User: The target is phosphopantetheine adenylyltransferase.

Target sequence: MTKLVGFYPGSFDPLTNGHLDVIERACKLVDTLVVAVGINAGKKTPLFAHSDRLEILEQVLGPVGKRTDTEFKIVDFSGLMVNAAREHGAKLIIRGLRDTTDYNYEMQMVGMNAQMAPDLQTVFLPSSPPVRHISATLVRQIAEMGGDISAFVPQIVLKALKSK

Starting minibinder sequence: MSMKDFFTDDEIKMLMSYLENGDFDGILEFLKKNIGDYASIDEMKQFIKVLKRLPPEQGLKFIPALFLQVDIYFIRDSH

A model of the two together, with the target as the first chain:
Amino acid sequence: MTKLVGFYPGSFDPLTNGHLDVIERACKLVDTLVVAVGINAGKKTPLFAHSDRLEILEQVLGPVGKRTDTEFKIVDFSGLMVNAAREHGAKLIIRGLRDTTDYNYEMQMVGMNAQMAPDLQTVFLPSSPPVRHISATLVRQIAEMGGDISAFVPQIVLKALKSK
Amino acid sequence: MSMKDFFTDDEIKMLMSYLENGDFDGILEFLKKNIGDYASIDEMKQFIKVLKRLPPEQGLKFIPALFLQVDIYFIRDSH
Repeated sequence: MTKLVGFYPGSFDPLTNGHLDVIERACKLVDTLVVAVGINAGKKTPLFAHSDRLEILEQVLGPVGKRTDTEFKIVDFSGLMVNAAREHGAKLIIRGLRDTTDYNYEMQMVGMNAQMAPDLQTVFLPSSPPVRHISATLVRQIAEMGGDISAFVPQIVLKALKSK
Repeated sequence: MSMKDFFTDDEIKMLMSYLENGDFDGILEFLKKNIGDYASIDEMKQFIKVLKRLPPEQGLKFIPALFLQVDIYFIRDSH
């Protein structure tokens, strides 16, 4: 039986409880989940350095891997996501869907990716209601103003932010 | 969100003109200037092969979708 590989790309700056919701639900769909961090992801002053984002993912996903039958691969990527997904043997691109913002562009991006890589399928996972309001962009904005982000991120993220 | 969130009116007219006239070298130069730090020339040519198969109006919609992908994963959010 052929392993089913999913590709979940993002900046993960920072990893949020919204990202974790998608990851845990994607584990029910795939045998391997490639969690891919875009090189130079985020804005010109990121909250976390690229290496810190990879390390945070490793620490968070270790326990998740013990609870599930899903293998995790944490990678970085550059270039077009369809090429990166193919390089890691993925058949699915996993995306979270939180709201209707930019829905027309999301549909065009799916169309573009299907034309470039017909063997890849995009799967949208709707955010669970308790985390639907969470975005990495909003979390970064709150953190930059000195606000409390403890409700939006895993504890490891909060600890990493305090030790900077 | 619309084309105007990514491109000026002049850029939109220019891109549509390139697509209508089959000036894919013009599109390649536009991509090099704007996303050359995030995608290789071979990847830009891969995308352009798709544009060559599409009606100009559908191709015009895919250009901002490419830029949105780059913005979300590599740049997000300078504004």

Every structure and effect discussed here is predicted, and none is measured.

What happens to predicted affinity when p.Glu43Gln and p.Phe74Met are introduced into the binder?

Reply: It falls sharply, so the starting design stays. Binder Glu43, in helix 3, hydrogen-bonds to target Asn83 and the Leu80 backbone, while binder Phe74, in helix 4, rests against target Gly38, Ile39, Phe77 and Ser78. The candidate cannot be placed reliably on the target, and either the lost charge or the lost ring could be responsible.

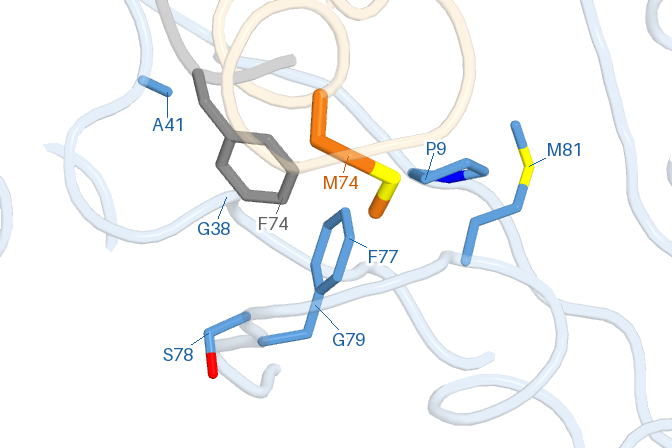
Binder p.Phe74Met, laid onto the earlier pose, with the old side chain gray, the new one orange and target residues including Gly38, Phe77 and Ser78 blue. Here and below, any dashes link polar atoms that lie close in one sampled model; the text follows the consensus of the predictions, so the two can differ.

User: Which direction does modelled affinity move with p.Phe47Ile and p.Arg76Asn?

Reply: It stays about put, and neither swap is kept. In binder helix 3, Phe47 lies against target Met112 and Met116, whereas Ile47 meets target Leu80. In the binder's tail, Asn76 hydrogen-bonds to target Arg140, which Arg76 only grazes. Binder Tyr73 loses its bond to target Arg95, so gains and losses may cancel.

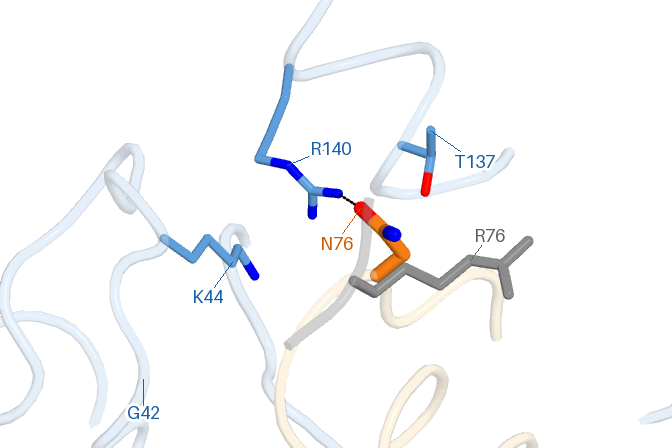
Binder p.Arg76Asn with target Lys44, Thr137 and Arg140.

User: Tell me whether the candidate with p.Glu43Phe and p.Ile75Tyr gains or loses predicted affinity.

Reply: It loses heavily and is dropped, with no dependable bound arrangement. Phenylalanine cannot reproduce the hydrogen bonds from binder Glu43 to target Leu80 and Asn83, while binder Ile75 only brushes target Asn40 and Lys44. Both candidates lacking Glu43 fare badly, which suggests it matters, though neither isolates it.

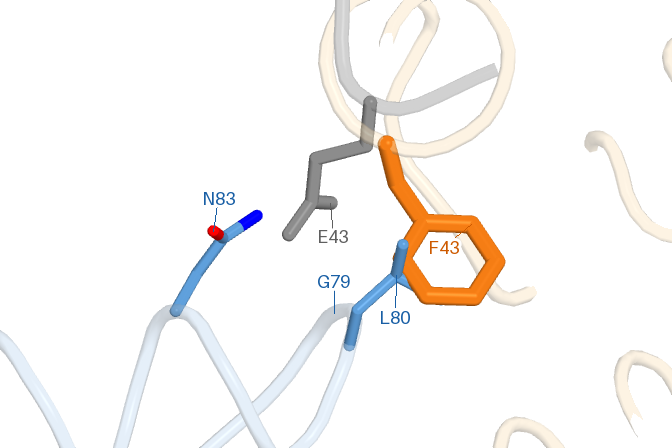
Binder p.Glu43Phe, laid onto the earlier pose, with target Gly79, Leu80 and Asn83.

User: What happens to computed affinity with p.Val50Asp?

Reply: It falls steeply, so valine stays. Binder Val50, in helix 3, sits against Gln115 and Met116 of a target helix. Aspartate yields no trustworthy complex, probably because it brings a charge that prefers water onto a largely nonpolar contact.

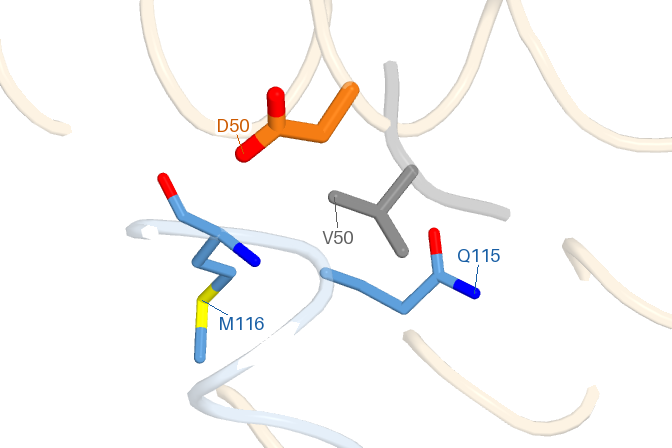
Binder p.Val50Asp with target Gln115 and Met116.

User: Which way does predicted affinity move with p.Ala39Leu and p.Asp77Gly?

Reply: Far upward, making this the best design so far. In a binder loop, Ala39 hardly reaches target Gly79 and Leu80, but the longer Leu39 settles against both. In the tail, Asp77 only skims target Thr137 and Arg140, whereas the Gly77 backbone hydrogen-bonds to target Ser11 and Arg140. Binder Gln69 also gains a bond to target Asn113. Added nonpolar contact and glycine's backbone freedom may both help, but their shares cannot be separated.

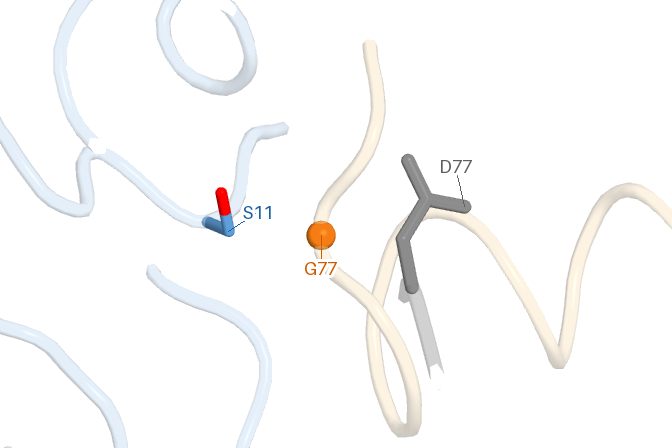
Binder p.Asp77Gly with target Ser11, the old binder laid onto the new pose.

User: Tell me whether adding p.Tyr38Phe and p.His79Tyr to that design gains or loses modelled affinity.

Reply: Neither; it is essentially unchanged, and both are left out. Either ring at binder loop position 38 lies against target Ala41 and Gly42, so the hydroxyl looks dispensable. At the binder's end, His79 touches target Tyr105, while Tyr79 meets target Arg95 and hydrogen-bonds to Asp102, apparently an even trade.

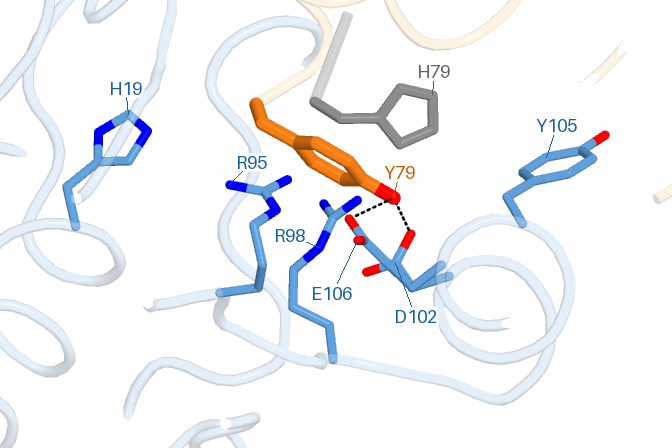
Binder p.His79Tyr with target Arg95, Asp102 and Tyr105.

User: What happens to expected affinity when p.Ile75Val is introduced?

Reply: It holds steady, and Ile75 stays. Both side chains at this binder helix 4 position only graze target Asn40 and Lys44, so trimming a carbon probably removes little of use.

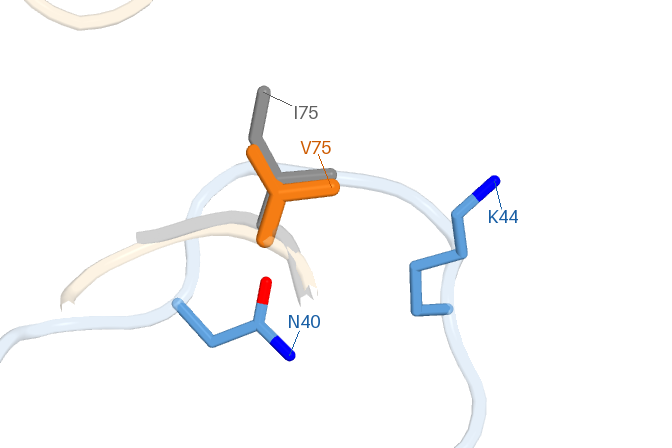
Binder p.Ile75Val with target Asn40 and Lys44.

User: Which direction does predicted affinity move with p.Ser78His?

Reply: Nowhere to speak of, so serine remains. The backbone of Ser78, in the binder's tail, hydrogen-bonds to target Thr137, while His78 makes only glancing contact there. That bond seems to contribute little.

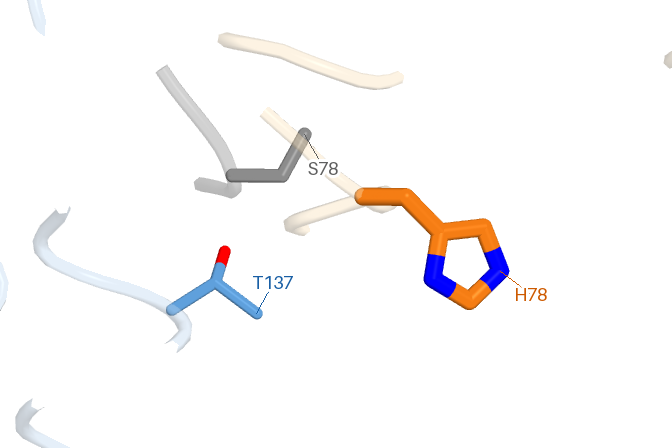
Binder p.Ser78His with target Thr137, the old binder laid onto the new pose.

User: Tell me whether the candidate with p.Asp37Val and p.Phe74Leu gains or loses computed affinity.

Reply: It loses affinity in the prediction and is set aside. Binder loop residue Asp37 scarcely meets target Ala41, and Val37 has no lasting contact. Binder Leu74 keeps target Gly38, Ser78 and Gly79 and adds a backbone bond to Ala41, but loses target Phe77. Losing that aromatic pairing is a plausible cause, though the swaps come together.

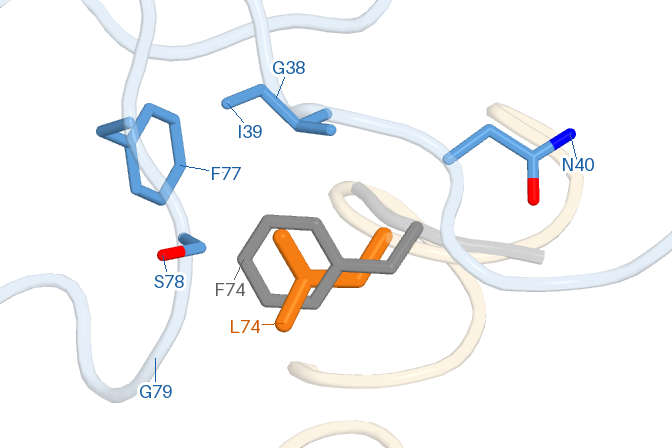
Binder p.Phe74Leu with target Gly38, Phe77, Ser78 and Gly79.

User: What happens to predicted affinity with p.Leu66Val and p.Phe74Tyr?

Reply: It falls a long way, and neither is kept. In binder helix 4, Val66 touches target Met112 as Leu66 does. Binder Tyr74 retains target Phe77 and hydrogen-bonds to the Gly79 backbone, while binder Gln69 loses its bond to target Asn113. These contacts hardly explain so large a drop, though valine's shorter reach and poorer fit in helices might contribute.

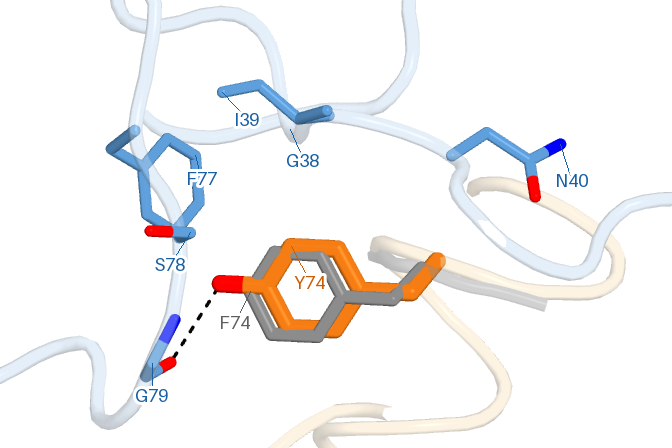
Binder p.Phe74Tyr with target Gly38, Ile39, Phe77 and Gly79.

User: Which way does modelled affinity move with p.Asp37Met?

Reply: It stays roughly put, and aspartate is retained. Binder Asp37 only brushes target Ala41, and Met37 finds no stable partner, as suits a position at the interface's edge.

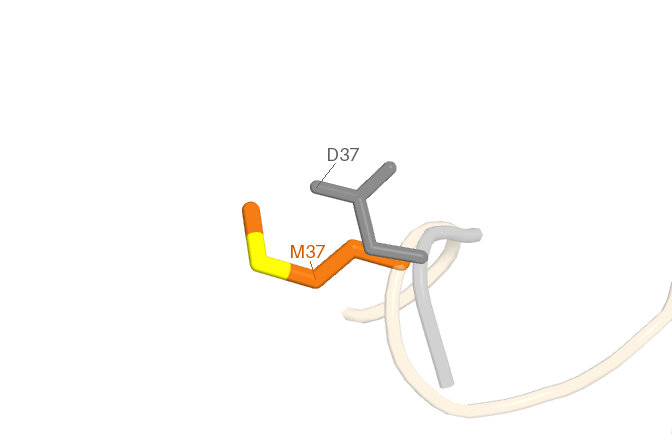
Binder p.Asp37Met, with no target residue close enough to draw.

User: Tell me whether the candidate with p.Phe47Ile and p.Arg53Leu gains or loses predicted affinity.

Reply: It loses a great deal and is discarded. In binder helix 3, Ile47 keeps target Met116 but exchanges Met112 for Leu80. Binder Leu53 lacks the hydrogen bond from Arg53 to the backbone of target Gln115, and binder Leu68 leaves target Met109. Since Ile47 is tolerated in an earlier pairing, the cause may be Leu53, the combination or the changed background.

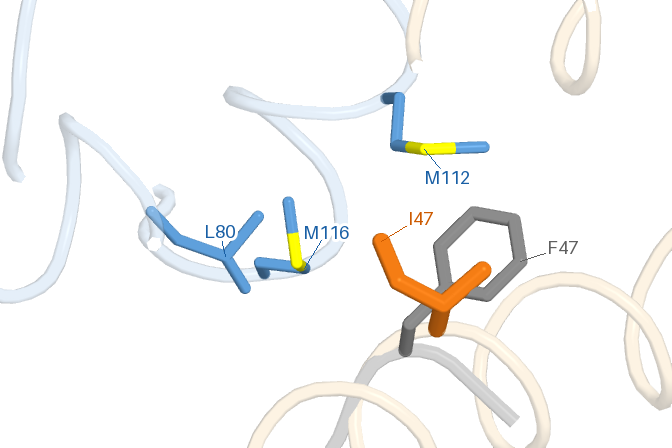
Binder p.Phe47Ile with target Leu80, Met112 and Met116.

User: What happens to computed affinity when p.Tyr38Gln is introduced?

Reply: It falls, so tyrosine stays. Binder Tyr38 lies against target Ala41 and Gly42, while Gln38 only skims Ala41 and Gly79. New contacts elsewhere, with target Tyr105 and Gln108, do not compensate. As phenylalanine appears tolerated here, this target loop probably favors a broad, flat ring.

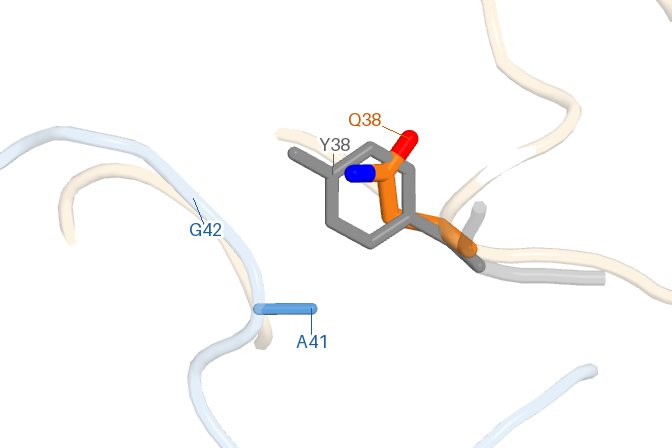
Binder p.Tyr38Gln with target Ala41 and Gly42.

User: Which direction does expected affinity move with p.Phe62Ile and p.His79Phe?

Reply: Downward, and both are dropped. Binder Phe62, in helix 4, covers target Gly111, Met112 and Gln115, whereas Ile62 hardly reaches Met112. Binder Phe79 keeps target Tyr105 and adds Asp102 and a backbone bond to His19. The lost coverage at 62 is the likelier cause, since a ring can lie close over a helix where glycine leaves room.

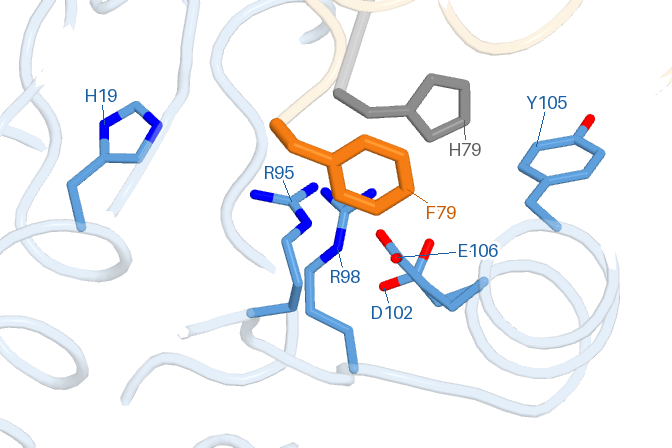
Binder p.His79Phe with target His19, Asp102 and Tyr105.

User: Tell me whether the candidate with p.Gln69Glu and p.Arg76Asp gains or loses predicted affinity.

Reply: It gains, becoming the best design so far. In binder helix 4, Glu69 keeps glutamine's hydrogen bonds to target Asn113 and the Met81 backbone, while its packing shifts to Met112. Binder Asp76 keeps a backbone bond to target Arg140 and adds a salt bridge with it. Replacing a like charge with an opposite one plausibly helps, although neither swap appears alone.

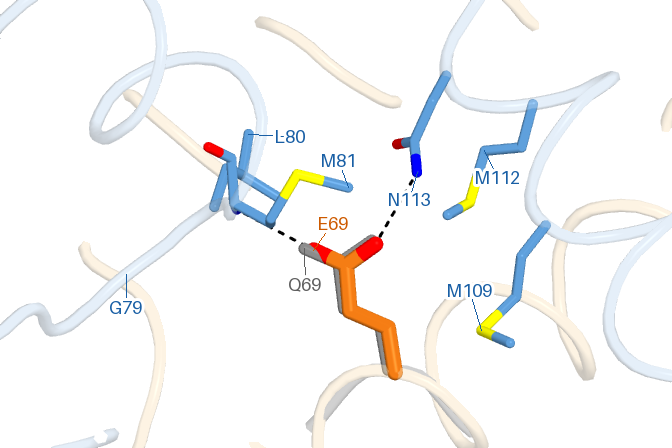
Binder p.Gln69Glu with target Met81, Met112 and Asn113.

User: What happens to modelled affinity when p.Pro64His is added?

Reply: It rises, and the swap joins the best design so far. Binder Pro64, in helix 4, has no persistent target contact, but His64 hydrogen-bonds to target Gln108. Binder Tyr38 also regains a backbone bond to target Gly79, while binder His79 loses one to target His19. The gain may reflect the new polar contact, a steadier helix without proline, or both.

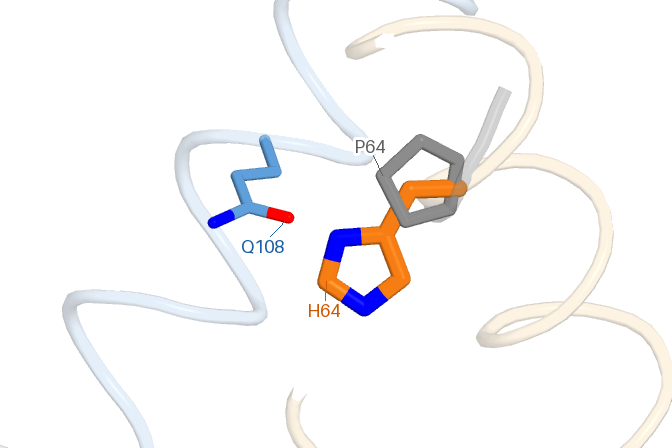
Binder p.Pro64His with target Gln108.

User: Which way does predicted affinity move with p.Phe74Tyr and p.His79Phe?

Reply: It stays about level, and neither is adopted. Binder Tyr74 preserves phenylalanine's contacts and adds a hydrogen bond to the backbone of target Gly79. Binder Phe79 trades histidine's bond to target Arg98 for a backbone bond to His19. Tyrosine's apparent tolerance here points toward p.Leu66Val in the earlier steep drop, though the backgrounds differ.

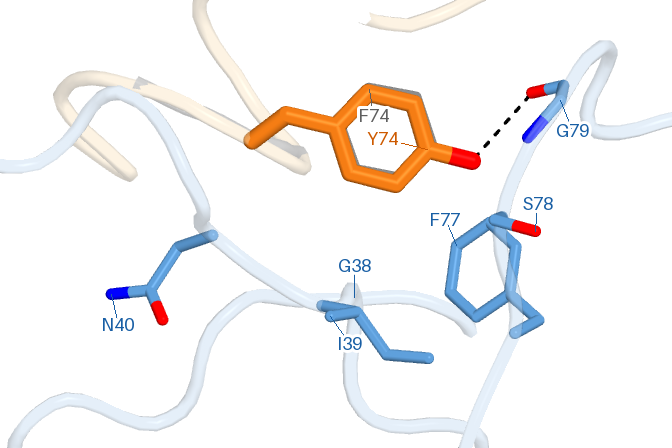
Binder p.Phe74Tyr with target Gly38, Phe77, Ser78 and Gly79.

User: Tell me whether the p.Arg53Asn candidate gains or loses computed affinity.

Reply: Neither; it is about unchanged, and arginine stays. In this design, binder Arg53 only grazes target Gln115, and Asn53 makes no regular contact, so there seems little to lose.

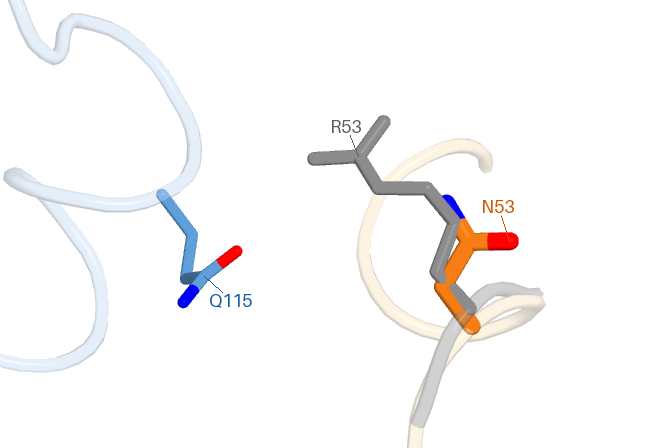
Binder p.Arg53Asn with target Gln115.

User: Which design is best overall?

Reply: The one carrying p.Ala39Leu, p.Pro64His, p.Gln69Glu, p.Arg76Asp and p.Asp77Gly. It is predicted to bind far better than the start, with a confidently modelled interface.

Its sequence: MSMKDFFTDDEIKMLMSYLENGDFDGILEFLKKNIGDYLSIDEMKQFIKVLKRLPPEQGLKFIHALFLEVDIYFIDGSH

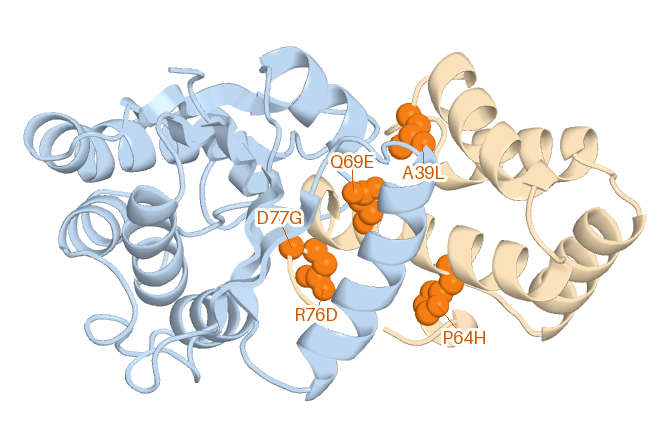
The whole final complex, with the target pale blue, the binder pale orange and side chains that differ from the start as orange spheres.

User: What does this target want from a binder?

Reply: The predictions favor nonpolar cover for the target helix bearing Met109, Met112 and Met116, supplied by binder Phe47, Val50, Phe62, Ala65, Leu66 and Leu68. They also favor binder rings at 73 and 74 against target Phe77, a ring at 38 beside target Ala41, and leucine at 39 against target Leu80.

Around that core, they favor matched polar partners: binder Glu43 with target Leu80's backbone and Asn83, binder His64 with target Gln108, and binder Glu69 with target Asn113. In the tail, the preferred design has glycine at 77 and an acid at 76 facing target Lys44 and Arg140. Of the retained swaps, only p.Pro64His is supported in isolation.

The predictions argue against aspartate at binder position 50 and losing the ring at 38. Paired swaps also caution against replacing Glu43, shrinking Phe62, Leu66 or Phe74, or combining Ile47 with Leu53. Single swaps at the peripheral binder positions 37, 53, 75 and 78 make little predicted difference.